How does a small helical protein hold on to a surface made mostly of loops, where exposed hydrocarbon sits right beside charged side chains and open backbone? That was the problem posed by this site on transthyretin-like protein 5, from the nematode order Rhabditida. Nonpolar groups gain from being covered, while polar groups need a partner to make up for the water they lose.

The target had this sequence: MIRSFFLFFALFGGALTLGLGRTQSAGARGILKCDGKPMSGVLVKLYDDDRGLDRDDLMAKGKTDRDGHFSLEGHTSEFSTIDPKVNIYHDCHDELKPCQRKLSIMLPDSYVSSGREPKKIYDIGVLELSGKFKGEVRDCLHRV

The starting minibinder, 67 residues long, had this one: DPYGEREARVKYADAMMASIVYKVQNGIKVSKKEIKDLIKILKSFFENDPDDFEDFLKQLKEALKQQ

Folding the sequences together gives this model.
Amino acid sequence: MIRSFFLFFALFGGALTLGLGRTQSAGARGILKCDGKPMSGVLVKLYDDDRGLDRDDLMAKGKTDRDGHFSLEGHTSEFSTIDPKVNIYHDCHDELKPCQRKLSIMLPDSYVSSGREPKKIYDIGVLELSGKFKGEVRDCLHRV
Amino acid sequence: DPYGEREARVKYADAMMASIVYKVQNGIKVSKKEIKDLIKILKSFFENDPDDFEDFLKQLKEALKQQ
């Protein structure tokens, strides 16, 4: 009994740990502004949102250029369909408080592609950061 | 200058947080004193913003789990 159970779990567990996930990709782009002015150097990260907790998988990161533009693409491997999200970390209207404002935007499922290269890029458009977004939080440690 | 003094305190708090992040990412143990000092200064900043302080505490707990 115990030897048979162990052998069964070893074979089954081995198959599950050998990367039965499939490569999936997503991408996002946009323009970030504060009071109508482009915001350069804004940290933007693309994640696979793993149930909204400890296991978010970083797919890409970058900073906005001098015109406030960003464009990110990335891939990861997971058995289920990934849930890509964009996190934007900024200080627009936040100069006298520690930590940063964090805005999270989920990508639609239709923007998830099989393989390493996304077939289409989600365009967030022009985003004015001076307003308050529902669900925005203060981020102090950027999830090490 | 009250504005400049507050700006300096914000920069100091942000530097403390950056130091903790660096240590966690590099496997360096964060001391109990560093944690206590950071909690104290952020508690004063967020005295009237308890949700912000709670968010910080959750983030700190998650960061320290990797110690």

The structures and outcomes here were all computed rather than measured, so every effect on binding is a prediction.

In the starting model, the binder's first helix ran along the target from Leu96 to Val144. Its second helix met target Pro98, and its third lay against target Arg138 through Leu141. Each trial made one or two substitutions in the current lead, meaning the best design up to that point.

In the first trial, aspartate 49 to serine was computed to be flat for binding. Binder Asp49, in a loop, had formed a salt bridge with target Lys97, whereas serine made no lasting contact. Binder Asp14 and Phe46 also lost their packing against target Pro98. The bridge was probably worth little, as is common for charge pairs exposed to water. The starting design remained the current lead.

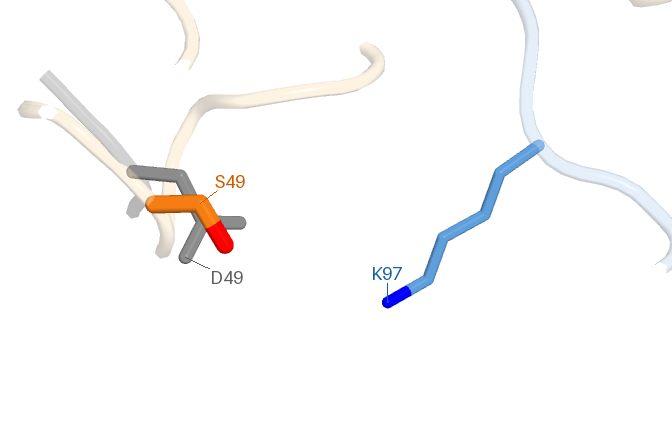
Aspartate 49 to serine beside target Lys97, with the old side chain in gray, the new one in orange and the target in blue. These views use one predicted model apiece and draw its polar contacts as dashes; the text follows the consensus of the predictions, so the two can differ.

Taken together, phenylalanine 45 to histidine and glutamine 59 to serine appeared to disfavor binding in the prediction. On the binder's second helix, Phe45 had rested on target Pro98, and on the third, Gln59 had hydrogen bonded to the backbone of target Arg138, Cys140 and Leu141. The variant could not be placed reliably on the target. Histidine is more polar than phenylalanine and serine lacks glutamine's reach, so either might have been responsible.

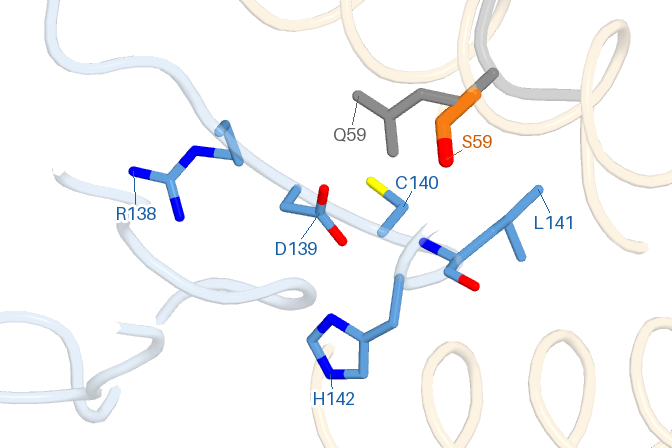
Glutamine 59 to serine, overlaid on the earlier design's pose, near target Arg138 through His142.

Introduced into the binder's first helix, arginine 6 to tryptophan and glutamine 25 to phenylalanine gave a predicted affinity that was severely compromised. Arg6 had lain against target Leu96 and hydrogen bonded to its backbone, while Gln25 had touched target Val144. Where the new rings would sit was uncertain, and this trial could not separate their effects.

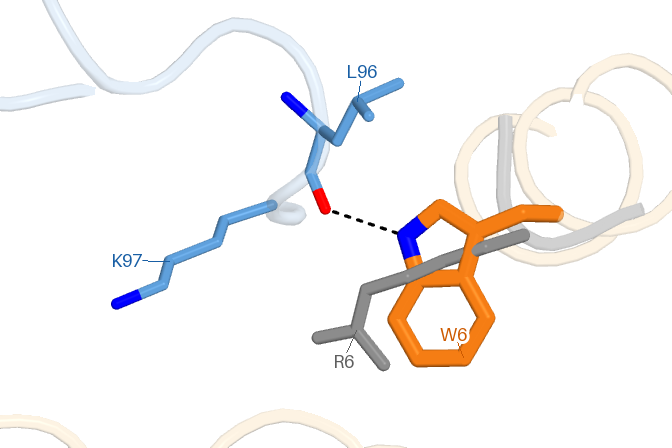
Arginine 6 to tryptophan, with target Leu96 and Lys97.

Engineered into the current lead, phenylalanine 56 to histidine and leucine 60 to isoleucine loosened modeled binding. The original residues, both on the third helix, had covered target Cys140 and Leu141, respectively. No dependable arrangement emerged for the variant. A polar ring may have suited that nonpolar patch poorly, or isoleucine's branch near the backbone may have disturbed the helix.

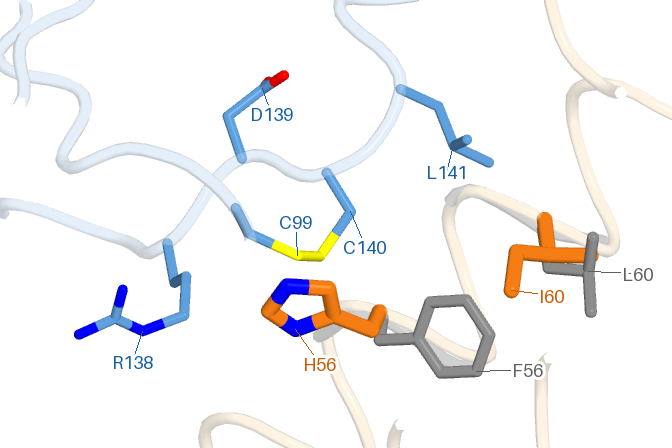
Phenylalanine 56 to histidine and leucine 60 to isoleucine, overlaid on the earlier design's pose, near target Cys140 and Leu141.

The variant carrying only arginine 6 to tyrosine was predicted to bind far less tightly than the current lead. Its position on the target was unresolved, but this time the loss belonged to binder position 6. Arginine can lay its flexible chain along target Leu96 while its tip donates a hydrogen bond to the backbone. A rigid ring plausibly could not do both, which would also fit the earlier result with tryptophan.

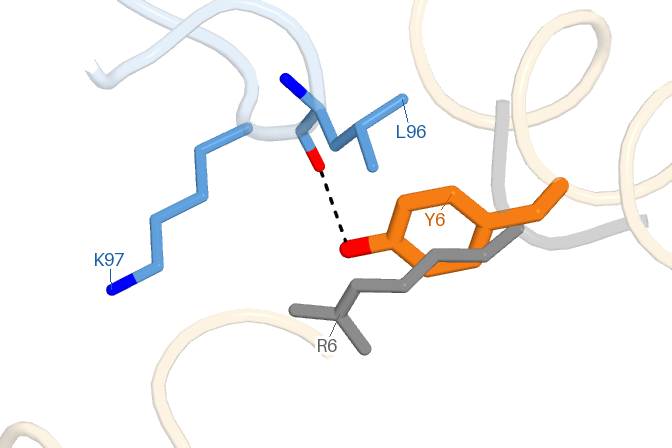
Arginine 6 to tyrosine, with target Leu96 and Lys97.

Computed against the current lead, leucine 42 to tryptophan was negative for binding. Leu42, on the binder's second helix, had been one of several side chains surrounding target Pro98. There was no trustworthy model of the new contacts, but the bulky double ring may simply have found too little room.

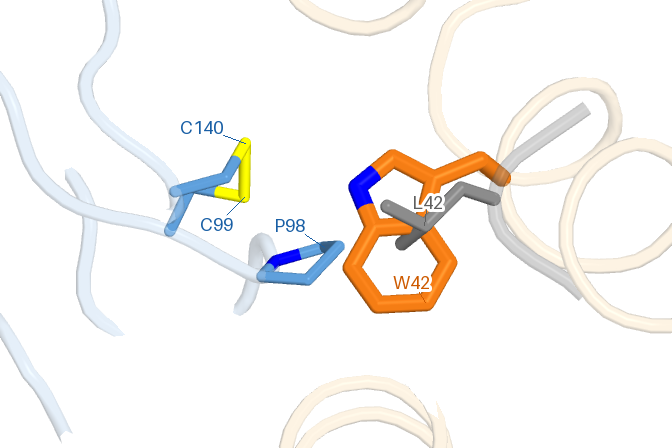
Leucine 42 to tryptophan, with target Pro98, Cys99 and Cys140.

Taken on its own, aspartate 55 to lysine appeared to disfavor modeled binding. Asp55, on the binder's third helix, had only grazed target Val137 and Arg138, and the variant's placement was uncertain, so contacts explained little. Charge acts at a distance, however, and a positive side chain near that arginine may have been repelled.

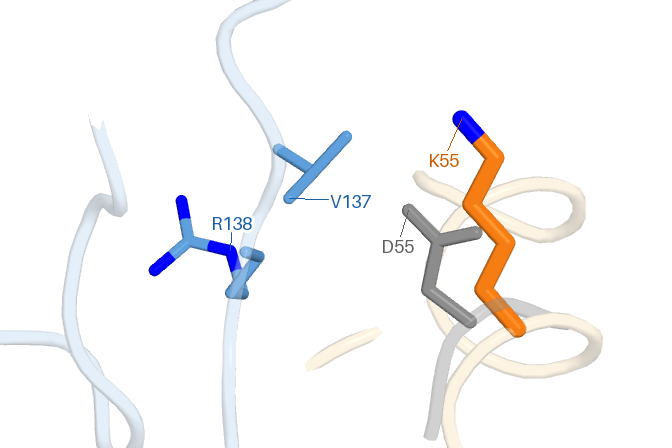
Aspartate 55 to lysine, with target Val137 and Arg138.

Introduced into the third helix, leucine 60 to tryptophan and glutamate 62 to tyrosine gave a much lower predicted affinity. Binder Leu60 had leaned on target Leu141, and binder Glu62 had sat near the like charge of target Asp54. Any relief from removing that repulsion was apparently outweighed, perhaps by the bulk of the rings, although the complex was too uncertain to show it.

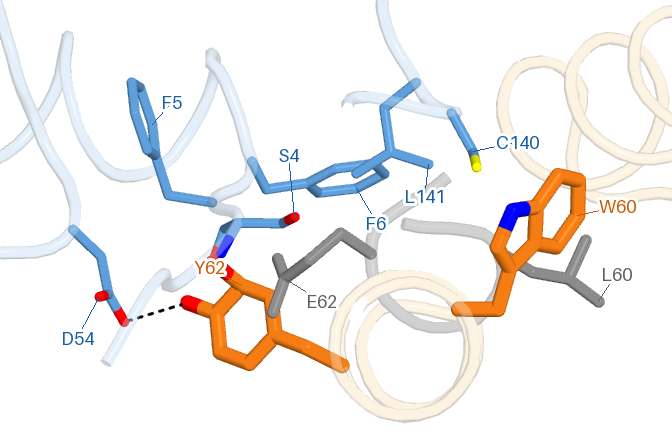
Leucine 60 to tryptophan and glutamate 62 to tyrosine, with target residues including Asp54, Cys140 and Leu141.

Built into the current lead, aspartate 14 to serine and lysine 65 to arginine loosened computed binding. Asp14, on the binder's first helix, had touched target Pro98 and hydrogen bonded to the backbone of Cys99. Lys65, on the third, had paired with target Asp54. Since arginine kept the positive charge, serine was the likelier suspect, but neither substitution was tried alone and the variant had no reliable placement.

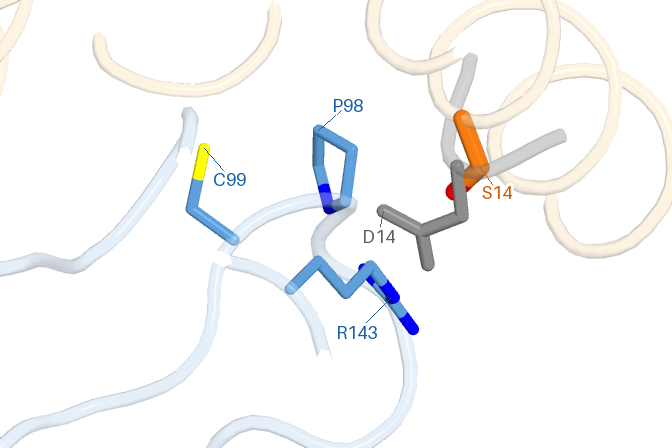
Aspartate 14 to serine, with target Pro98, Cys99 and Arg143.

The variant with valine 10 to glutamate and glutamine 59 to lysine was expected to bind far less tightly than the current lead. Val10, on the binder's first helix, had nestled against target Leu96, Lys97 and Pro98, and binder Gln59 had engaged the target's backbone. The new contacts could not be determined. Glutamate may have brought a charge into a nonpolar space, and lysine cannot both donate and accept hydrogen bonds as an amide can.

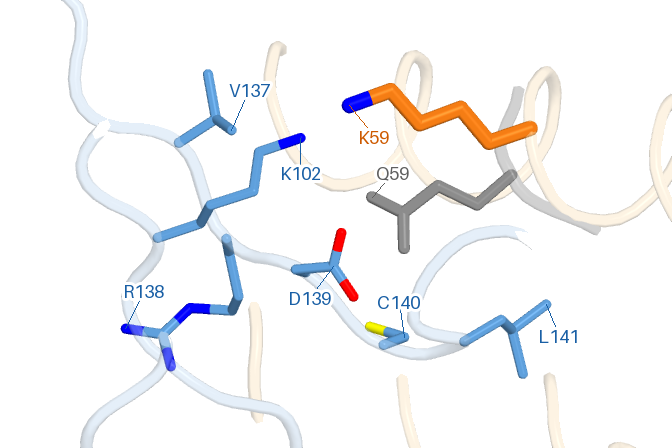
Glutamine 59 to lysine, overlaid on the earlier design's pose, near target Lys102 and Val137 through Leu141.

Computed against the current lead, aspartate 52 to tyrosine was strongly negative for binding. Asp52, on the binder's third helix, had lain against target Arg138 and formed a salt bridge with it. The variant yielded no convincing complex, but a neutral ring could not have kept the charge pair. This bridge seemed to matter much more than the one to target Lys97.

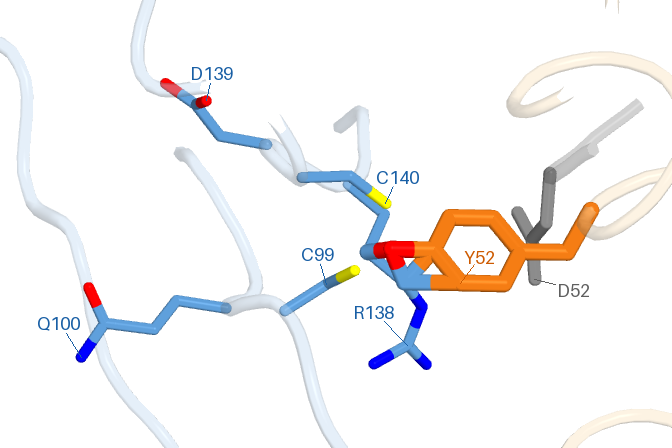
Aspartate 52 to tyrosine, with target residues including Arg138, Asp139 and Cys140.

Taken on its own, leucine 42 to methionine appeared to favor predicted binding strongly. Like leucine, binder Met42 rested on target Pro98. Elsewhere, binder Asp14 gained contact with target Arg143, while binder Met17 lost target Cys99 and Leu141, and binder Val21 also lost Leu141. Those shifts did not readily explain so large a gain. A flexible, unbranched chain may have fitted around the proline better than either branched leucine or bulky tryptophan. This variant replaced the starting design as the current lead.

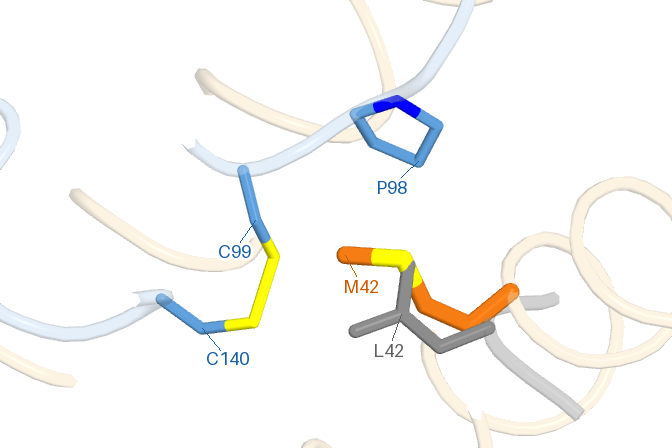
Leucine 42 to methionine, with target Pro98, Cys99 and Cys140.

Introduced into that binder, glutamate 7 to leucine and aspartate 55 to glutamate gave an improved predicted affinity. On the first helix, Glu7 had hardly reached target Leu96, whereas leucine settled against it. Binder Glu55 kept the negative charge and just brushed target Arg138, where aspartate in the current lead had made no stable contact. Binder Tyr3 gained a hydrogen bond to target Glu95, and binder Gln59 stopped packing against target Cys140. The meeting of leucines was a plausible source of the gain, though it was not isolated. Both substitutions were carried forward.

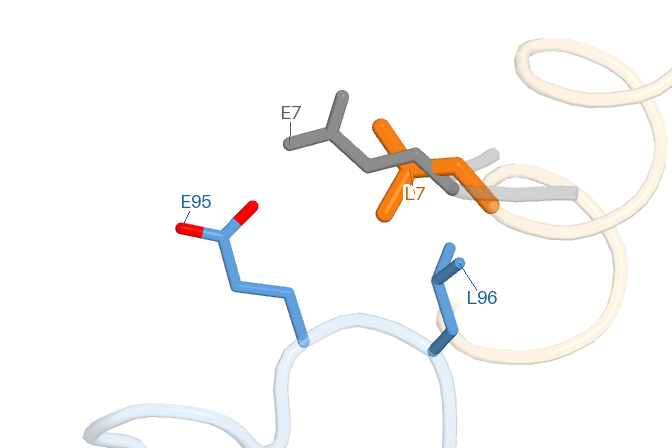
Glutamate 7 to leucine, with target Glu95 and Leu96.

Engineered into the current lead, phenylalanine 45 to isoleucine and aspartate 52 to tyrosine greatly loosened modeled binding. Binder Ile45 still met target Pro98, and binder Tyr52 lay against target Lys97 and Arg138, but the salt bridge to Arg138 was gone. So were binder Asp49's bridge to Lys97 and binder Phe46's contact with Arg138. New packing against target Cys140 and Leu141 did not compensate. The result agreed with the earlier tyrosine substitution at 52 and left isoleucine's share unknown.

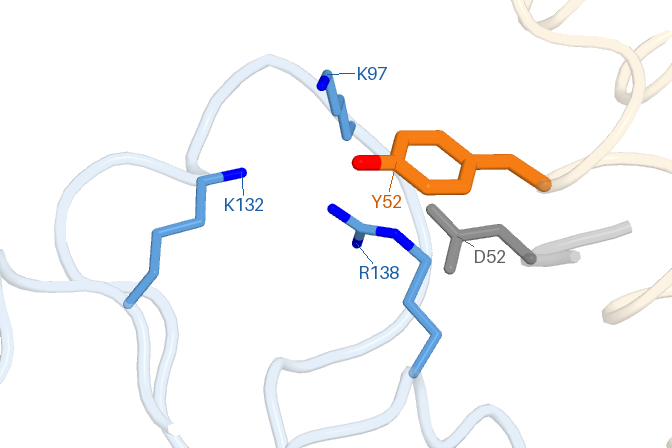
Aspartate 52 to tyrosine, with target Lys97, Lys132 and Arg138.

The phenylalanine 56 to tyrosine variant was predicted to bind far less tightly than the current lead. Either ring sat against target Cys140, and the contacts offered no explanation. The added hydroxyl may have been buried without a partner. An intolerance of polar groups here would also fit the earlier trial that included histidine at 56.

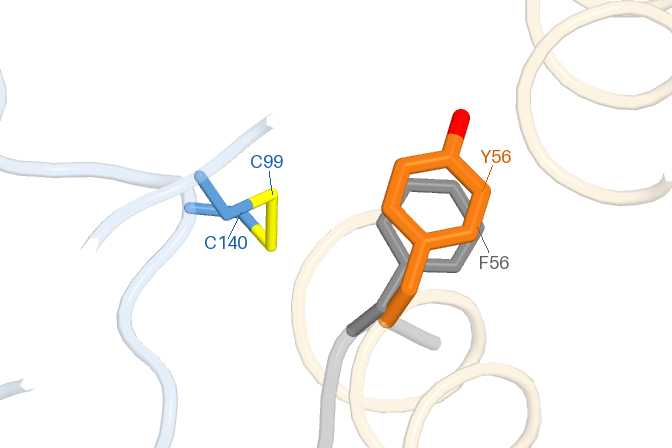
Phenylalanine 56 to tyrosine, with target Cys99 and Cys140.

Computed against the current lead, alanine 18 to lysine together with glutamate 55 to lysine was negative for binding. Ala18, on the binder's first helix, had skimmed target Val144, as binder Glu55 had skimmed target Arg138. Neither lysine found a lasting partner. With so little contact lost, repulsion from the target's nearby arginines was a reasonable inference, consistent with the earlier lysine at 55.

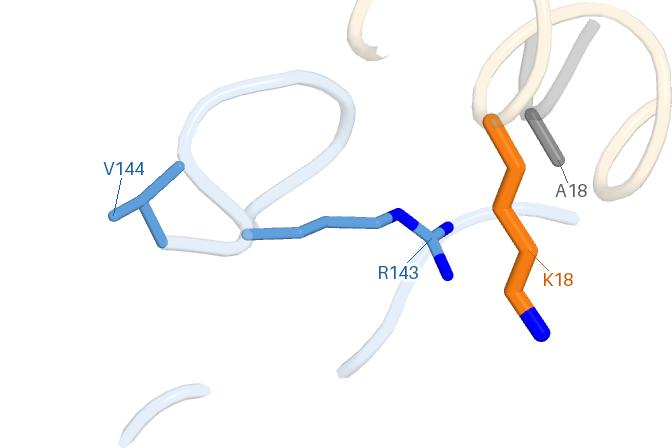
Alanine 18 to lysine, with target Arg143 and Val144.

Taken together, tyrosine 3 to isoleucine and alanine 63 to leucine appeared to favor binding in the prediction. On the binder's first helix, Ile3 gave up tyrosine's contacts with target Glu95 and Leu96. On the third, Leu63 pressed against target Leu141, which alanine had scarcely reached. Binder Val21 also regained that leucine, and binder Phe46 picked up target Lys97. Better coverage of Leu141 may have driven the gain, but the credit belonged to the pair, and both entered the current lead.

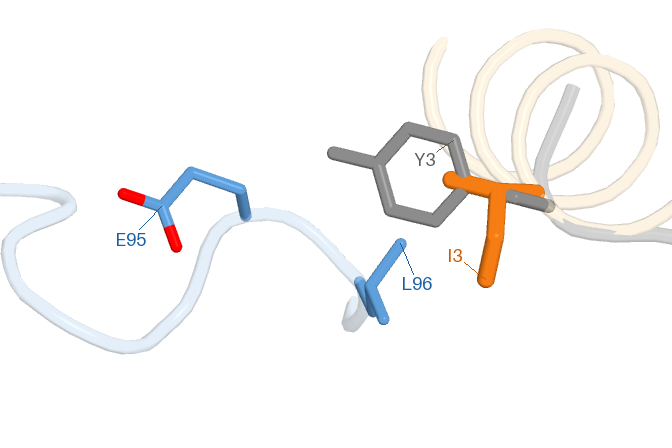
Tyrosine 3 to isoleucine, with target Glu95 and Leu96.

Introduced into this binder, aspartate 52 to histidine gave a predicted affinity that was compromised. Histidine still lay against target Arg138 but formed no salt bridge, and binder Phe46 lost target Lys97. As with tyrosine, touching the arginine seemed a poor replacement for pairing with its charge. The substitution was not kept.

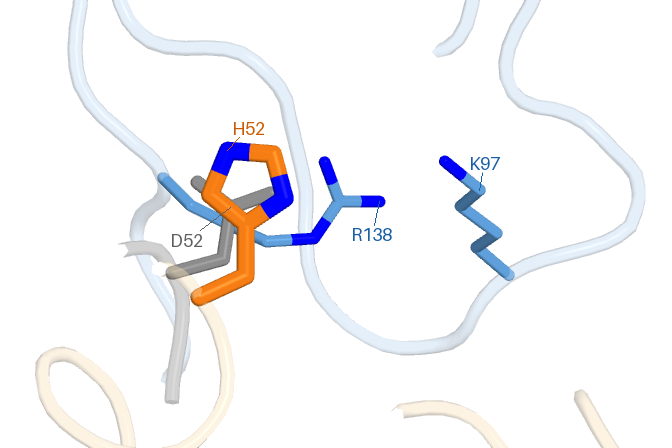
Aspartate 52 to histidine, with target Lys97 and Arg138.

The best design overall thus combined tyrosine 3 to isoleucine, glutamate 7 to leucine, leucine 42 to methionine, aspartate 55 to glutamate and alanine 63 to leucine. It was predicted to bind far better than the start, and its interface was modeled with confidence.

Its sequence was: DPIGERLARVKYADAMMASIVYKVQNGIKVSKKEIKDLIKIMKSFFENDPDDFEEFLKQLKELLKQQ

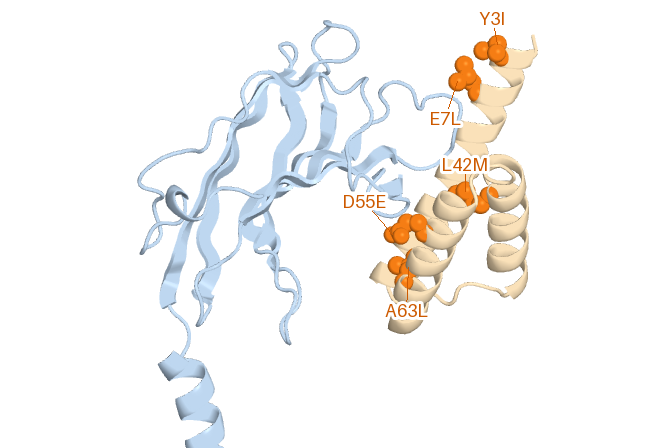
The whole final complex, with the target in pale blue, the binder in pale orange and the side chains that differ from the start as orange spheres.

So what did this target want from a binder? The predictions favored well-fitted nonpolar cover for its loops. Binder Val10, Ala13, Met42, Phe45 and Phe46 gathered around target Pro98, with methionine the best residue tried at 42, and binder Phe56 covered target Cys140. Leucines at binder positions 7 and 63 reached target Leu96 and Leu141, although each arrived alongside another substitution.

Around that packing, the predictions favored keeping binder Arg6 against target Leu96 and binder Asp52 paired with target Arg138. With less certainty, they also favored binder Asp14 and Gln59, which hydrogen bonded to the target's backbone, while binder Asp49 appeared dispensable. They argued against aromatic rings at binder positions 6, 42 and 52, a polar ring at 56, and a positive charge at 55.